Engineering a nanobody against a RES family NAD+ phosphorylase

The target is a RES family NAD+ phosphorylase from Catalimonadaceae, possibly a single domain of the full protein.

Target sequence: MYIYRLCKAQFTALDGYGAFLYGGRWNLPGKAVVYTAENRALAALEFLVGVEHHRQLGELTMLTIEVPDNVKKETIGIKNLPDGWWEFPAPQSVARLGEAWLEKGKFCVLKVPSVHIPDEYNYLINPRHPDFGKISVAEQKPFGFDHRLMR

Starting nanobody, numbered sequentially along the chain: QVQLVESGGGLVQAGASLRLSCAASGSTSISSFNAAGWYRQAPGKQRELVAAIAVEDGGTNYADSVKGRFTISRDRAKNMVYLQMNSLKPEDTAVYYCNFYRASSNRYTESWGQGTQVTVSS

Folding the sequences together gives this model.
């Protein structure tokens, strides 16, 4: 399958250092996690929501990431999420679900609902899992937001 | 291959300062890693992140319990990472570990030190 990550052109490694340093909705600081989306439009939306200063984005690239069928995934459905999982800032109970996935270490990929488009999914990659070596960047393409989104 | 050795721990009174050092030796520079962290583990508790630093750009983050008191830094020329600990409290008592990790598109590696004891008496 293919999953997508929008990133700054100088930072195309699947290294998860942002999640390691600052945490994310699904992880606490101190563990590397790569956040990706099921489609390019969702990847762009997720990136844009996280940017504090839209005018300072610089050059962007869209990564197409290949996850082979033999890489198993864990899924968290909306019906199994705690109340308020969609809030900002994210409740720690949501990060604890992602921490449980990391601690078990049984699945390289965690499939989770997007808070922005709940019928669509984000895919988290655990670089510590042995199957990480099967995941690859299949394509990198320059990306630019329409100027009307950069206000 | 990198080997990490922590130093600078000890027994101190509450309110004192300590500076922990994490020396990286061997053939690999710390500049080859994505990030480093200081972690601590008190008896009977899980290891927790105290402070983290991105090696290339120097971005940092801290646990809420140490924010404003602890400062992480790195010196790439000396292959060192430091934790300056000010205004120490008894609850800071733990073994402190440094860690480095490197991830690429298909490979993850990490290194841990053996730890250094910090004991803060009231």
């Amino acid at each position: 399958m293919y999953i997508y990550r929008l990133c700054k052109a100088q930072f195309t490694a699947l290294d998860g250092y942002g999640a390691f340093l600052y945490g994310g909705r699904w992880n606490l600081p101190g563990k590397a996690v790569v956040y990706t989306a099921e489609n390019r439009a969702l990847a762009a939306l997720e990136f844009l929501v996280g940017v504090e200063h839209h005018r300072q984005l610089g050059e962007l690239t869209m990564l197409t990431i290949e996850v082979p069928d033999n890489v198993k995934k864990e899924t968290i459905g909306i019906k199994n999420l705690p109340d308020g999982w969609w809030e900002f800032p994210a409740p720690q109970s949501v990060a604890r679900l992602g921490e449980a996935w990391l601690e078990k270490g049984k699945f390289c990929v965690l499939k989770v609902p997007s808070v922005h488009i709940p019928d669509e999914y984000n895919y988290l990659i655990n670089p510590r899992h042995p199957d990480f070596g099967k995941i690859s960047v299949a394509e990198q393409k320059p990306f630019g937001f329409d100027h009307r989104l950069m206000r | 291959q990198v080997q990490l050795v922590e130093s600078g721990g000890g027994l101190v009174q509450a309110g004192a300062s300590l500076r922990l050092s994490c020396a990286a030796s061997g053939s690999t520079s710390i500049s080859s890693f994505n990030a480093a962290g200081w972690y601590r583990q008190a008896p009977g508790k899980q290891r927790e992140l105290v402070a983290a630093i991105a090696v290339e750009d120097g971005g940092t983050n801290y646990a809420d319990s140490v924010k404003g008191r602890f400062t992480i830094s790195r010196d790439r020329a000396k292959n060192m990472v430091y934790l300056q600990m000010n205004s120490l409290k008894p609850e800071d008592t733990a073994v402190y570990y440094c860690n480095f990790y490197r991830a690429s598109s298909n490979r993850y590696t990490e290194s841990w030190g053996q730890g250094t004891q910090v004991t803060v008496s009231s």

The site includes a helical patch of target residues Y17, F20, L21 and Y22, with loops contributing the acidic D15 and basic R128, and another helical segment carrying F132 and G133. The nanobody meets it with its three binding loops, CDR1 to CDR3, and part of its framework.

All structures and effects are computed rather than measured, from comparisons of predicted interfaces. Every mutation is in the nanobody, and each round is built on and compared with the current lead, initially the starting design.

1. N34R/D57W changes a CDR1 asparagine that hydrogen-bonds to target D15 and a CDR2 aspartate that hydrogen-bonds to target Y17. Predicted binding is weaker. R34 forms a salt bridge with target D15 and touches target F11 and Y17, while W57 rests against that tyrosine. The added contact may not repay the loss of the original hydrogen bonds.

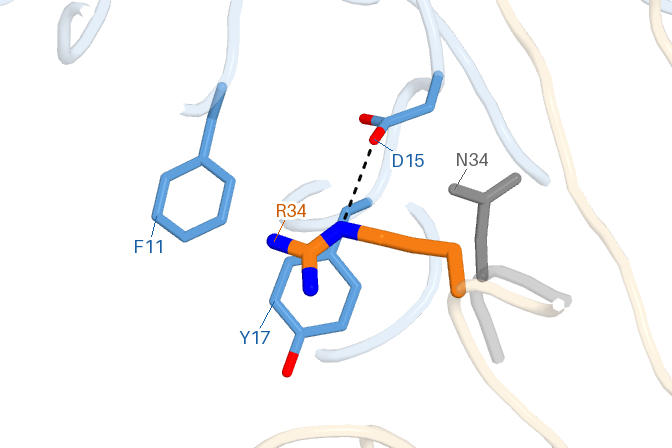
N34R beside target F11, D15 and Y17, with the old side chain gray, the new one orange and target residues blue. Here and below, any dashes link polar atoms that lie close in one sampled model; a bond that most other predictions lack is treated as absent in the text.

2. S104W/Y108Q alters CDR3, where S104 grazes target L14 and F132 and Y108 lies against target P127 and R128. The predicted effect is strongly negative. The variant cannot be placed reliably, so its contacts are unknown. Crowding by tryptophan and loss of the tyrosine ring are both plausible causes.

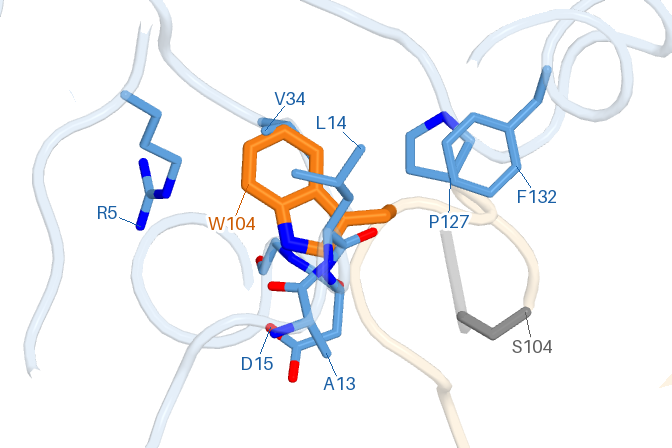
S104W laid onto the earlier design's pose, near target L14, D15, P127 and F132.

3. Y101W/S105F enlarges two CDR3 residues. Y101 hydrogen-bonds to the backbone of target D15 and Y17 and sits against target Y17, F20 and A32, while S105 touches target L14. The modelled interaction gets much weaker, and no dependable pose emerges. Tryptophan probably cannot reproduce the tyrosine's bonding geometry, though the phenylalanine could also interfere.

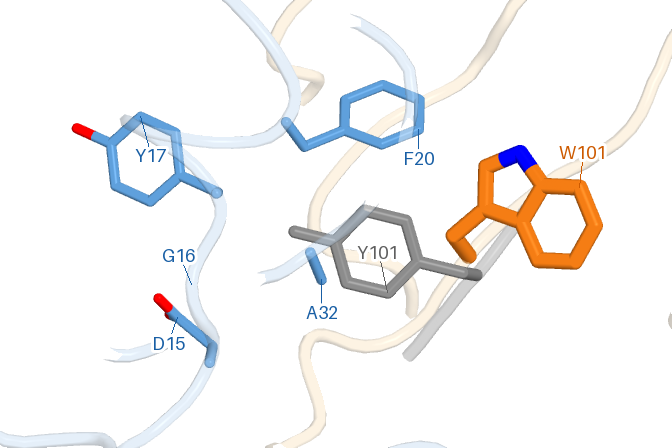
Y101W laid onto the earlier design's pose, among target D15, Y17, F20 and A32.

4. E56P/A103V replaces a CDR2 glutamate with no consistent target contact and a CDR3 alanine touching target D15. The pair is expected to help, and the variant becomes the current lead. P56 meets target F11, and V103 reaches target F132 as well as D15. Nanobody N106 trades its contact with target G133 for a hydrogen bond to the backbone of target I135. Covering aromatic surface with compact nonpolar groups likely contributes, but neither mutation can be credited alone.

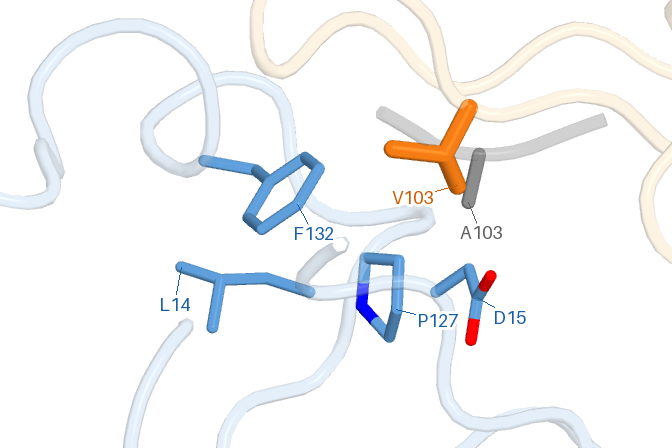
A103V with target L14, D15, P127 and F132.

5. S105G/T109S trims two CDR3 residues, neither of which holds a steady target contact in the current lead. Predicted binding is stronger, so both mutations are carried forward. G105 only brushes target F132, and S109 still has no regular partner. Nanobody N106 now touches target G133 and hydrogen-bonds to its backbone, while nanobody Y108 loses a hydrogen bond to target R128. The benefit may be indirect, with the loop settling differently.

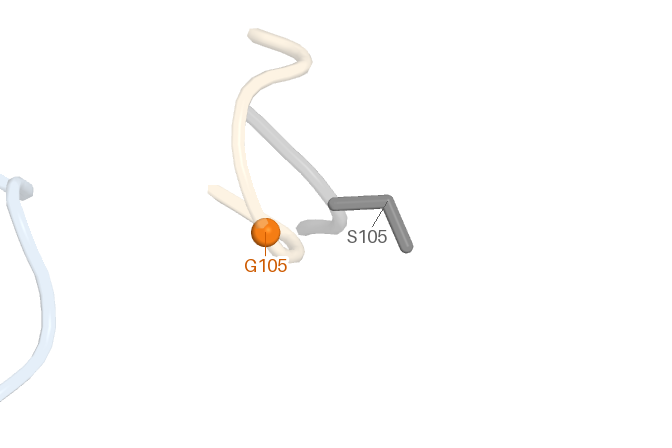
S105G, with no target residue close enough to be drawn.

6. N34K/I53F replaces the asparagine bonded to target D15 and a CDR2 isoleucine that skims target L21. This is expected to hurt considerably. The pose shifts, leaving K34 in faint contact with target L21, and F53 with target F20 and L21. Nanobody Y101 loses its bond to the target Y17 backbone, and nanobody V103 leaves target D15 and F132. Either the missing asparagine bond or the added bulk could drive the displacement.

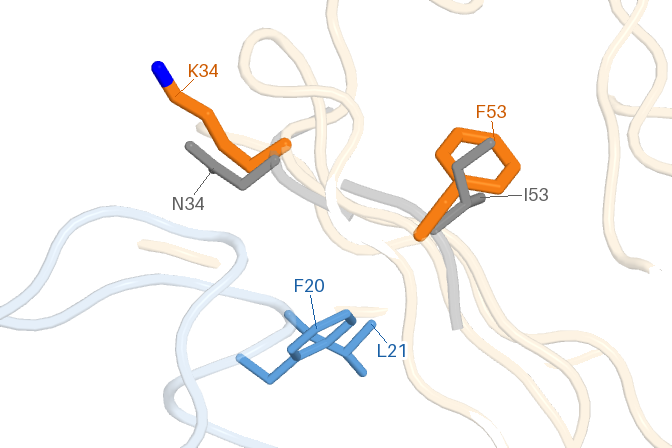
N34K/I53F near target F20 and L21, with the old binder laid onto the new pose.

7. N61V/N106Q changes two asparagines. In CDR2, N61 hydrogen-bonds to the backbone of target L21 and touches target L21 and Y22. In CDR3, N106 bonds to the backbone of target G133 and I135 and touches target F132 and G133. The modelled interaction becomes far weaker. V61 contacts target L21 and P29, and Q106 contacts target L14 and F132, but the backbone bonds disappear. That loss is a likely cause: valine has no polar side group, and glutamine may be too long.

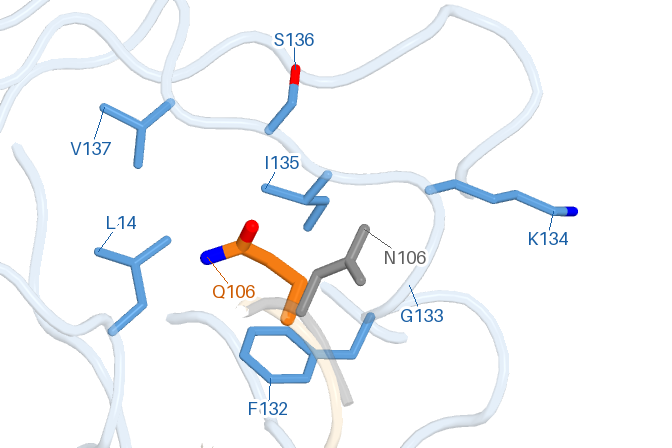
N106Q with target L14 and the stretch from F132 to V137.

8. T60L/Y108N alters a CDR2 threonine at the edge of target Y22 and the tyrosine against target P127 and R128. Predicted binding is much weaker, and the placement is uncertain. As in round 2, removing the ring at position 108 may cost a useful packing surface, although the leucine's share is unknown.

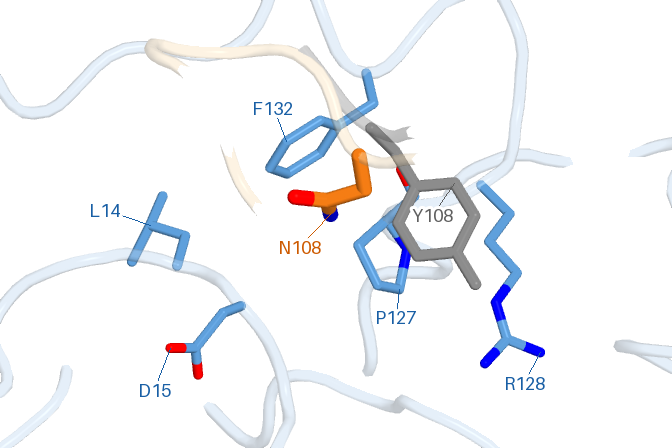
Y108N near target P127, R128 and F132.

9. G37L/G59W adds side chains where CDR1 glances off target F20 and CDR2 off target L21 and Y22. The predicted effect is large and negative. L37 rests on target F20, but W59 makes only marginal contact. Nanobody P56 leaves target F11 and Y17, and nanobody N34 loses its packing against target D15, suggesting that the bulk pushes neighboring parts out of position.

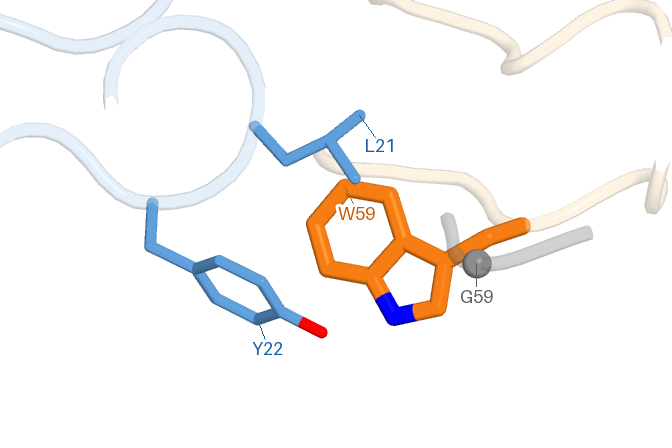
G59W beside target L21 and Y22.

10. G37I/A54V enlarges the same glycine near target F20 and a CDR2 alanine lying against target Y17 and L21. The modelled interaction weakens sharply. I37 meets target F20 and V54 keeps the alanine's partners, but nanobody P56 again loses target F11 and Y17, and framework L49 loses target P29. Small residues seem to let this face sit close to the helix.

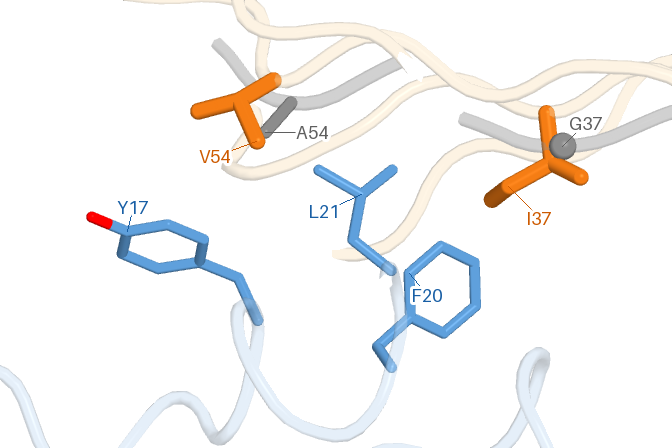
G37I/A54V with target Y17, F20 and L21.

11. D57L/Y108E replaces the aspartate bonded to target Y17 and the tyrosine covering target P127 and R128. The combination is expected to hurt greatly, and it yields no trustworthy pose. Glutamate could in principle pair with target R128, but any such attraction apparently cannot offset losing both the ring and the aspartate's hydrogen bond.

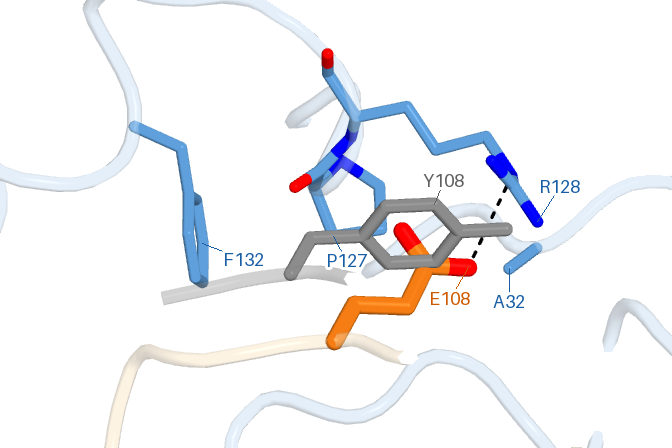
Y108E with target A32, P127, R128 and F132.

12. N61A/V103I shortens the asparagine bonded to the target L21 backbone and lengthens the valine touching target D15 and F132. Predicted binding is far weaker. A61 still touches target L21 and Y22 but makes no hydrogen bond, while I103 additionally reaches target L14 and P127. Together with round 7, this points to the bond from N61, though isoleucine may also crowd its surroundings.

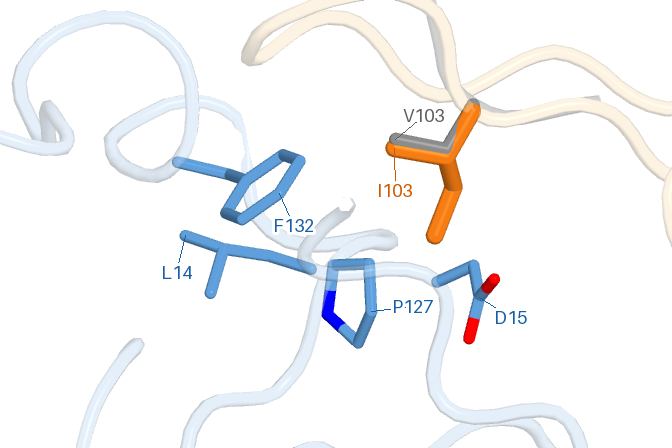
V103I among target L14, D15, P127 and F132.

13. Y101L/N106W exchanges two residues that bond to the target backbone, the tyrosine at target D15 and Y17 and the asparagine at target G133 and I135. The predicted effect is severely negative. No reliable arrangement is found, plausibly because neither replacement can recreate those bonds.

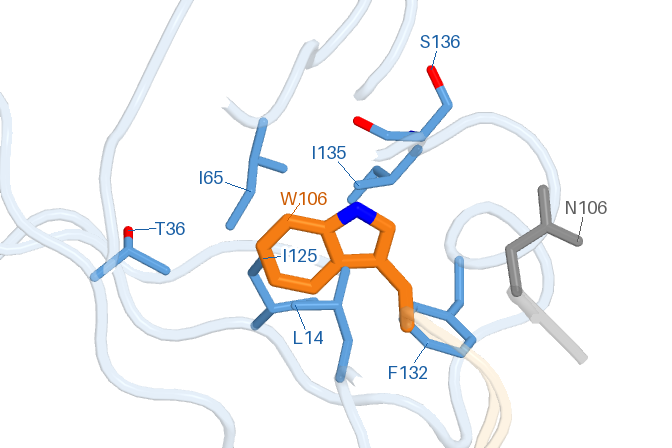
N106W laid onto the earlier design's pose, near target L14, F132, I135 and S136.

14. N34H/A35V changes CDR1 neighbors that respectively hydrogen-bond to target D15 and touch target F20. Predicted binding is essentially unchanged, and the current lead stays. Both new residues preserve those interactions and also reach target Y17. Elsewhere, nanobody L49 trades target P29 for F20 and nanobody V103 gains target L14, but nanobody Y39 loses its bond to the target G30 backbone and nanobody N61 leaves target Y22. Gains and losses appear to cancel.

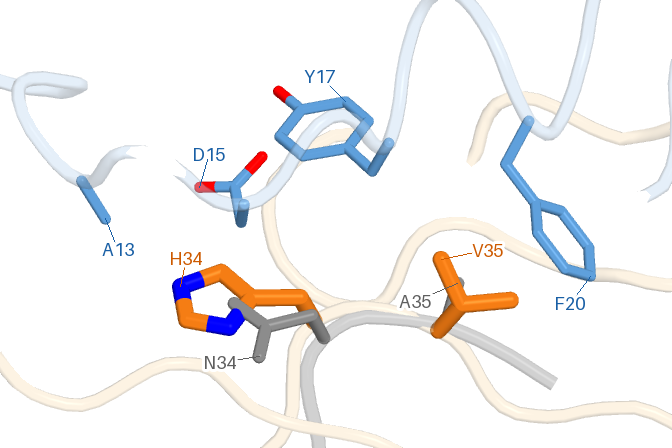
N34H/A35V with target A13, D15, Y17 and F20.

15. Y101V/G105L replaces the tyrosine bonded to the backbone of target D15 and Y17 and the glycine brushing target F132. The modelled interaction gets much weaker. V101 retains only target F20, while L105 reaches target L14, I135, S136 and V137, and nanobody V103 gains target P127. The new nonpolar contact probably cannot replace the tyrosine's ring and hydrogen bonds, and losing glycine may also constrain the loop.

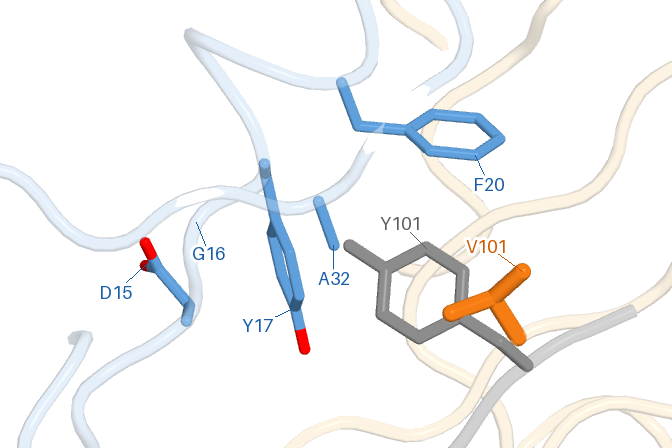
Y101V among target D15, G16, Y17, F20 and A32.

The best design overall is the lead from round 5, carrying E56P/A103V/S105G/T109S. Its predicted binding is much stronger than the starting design's, and its interface is modelled with confidence.

Final sequence: QVQLVESGGGLVQAGASLRLSCAASGSTSISSFNAAGWYRQAPGKQRELVAAIAVPDGGTNYADSVKGRFTISRDRAKNMVYLQMNSLKPEDTAVYYCNFYRVSGNRYSESWGQGTQVTVSS

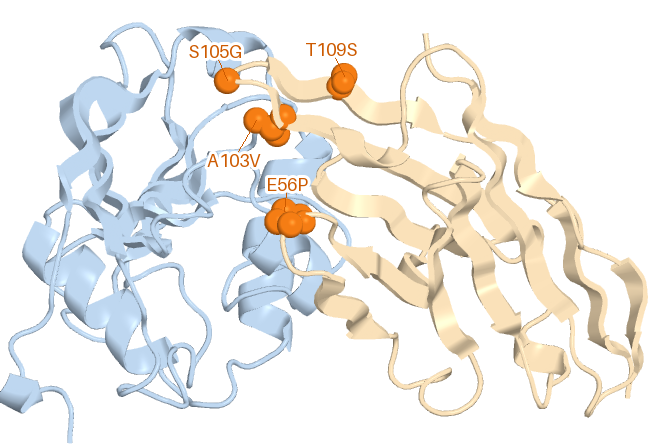
The final complex, with the target pale blue, the nanobody pale orange and side chains that differ from the start shown as orange spheres.

Because the mutations come in pairs, the preferences of single positions remain inferences. The predictions favor a binder that hydrogen-bonds to the target backbone, using tyrosine at 101 for target D15 and Y17, asparagine at 61 for target L21, and asparagine at 106 for target G133 and I135. They also favor tyrosine at 108 against target P127 and R128, aspartate at 57 for target Y17, and a hydrogen-bonding partner for target D15 at 34, either asparagine or histidine. Nanobody E110 keeps a salt bridge with target R128, though its contribution is untested.

Around these positions, the predictions favor compact residues: proline at 56 and valine at 103 against the target's aromatic rings, and glycine at 105 together with serine at 109. They argue against added bulk at 37, 54 and 59, long basic side chains at 34, and trading a well-placed hydrogen bond for more nonpolar contact.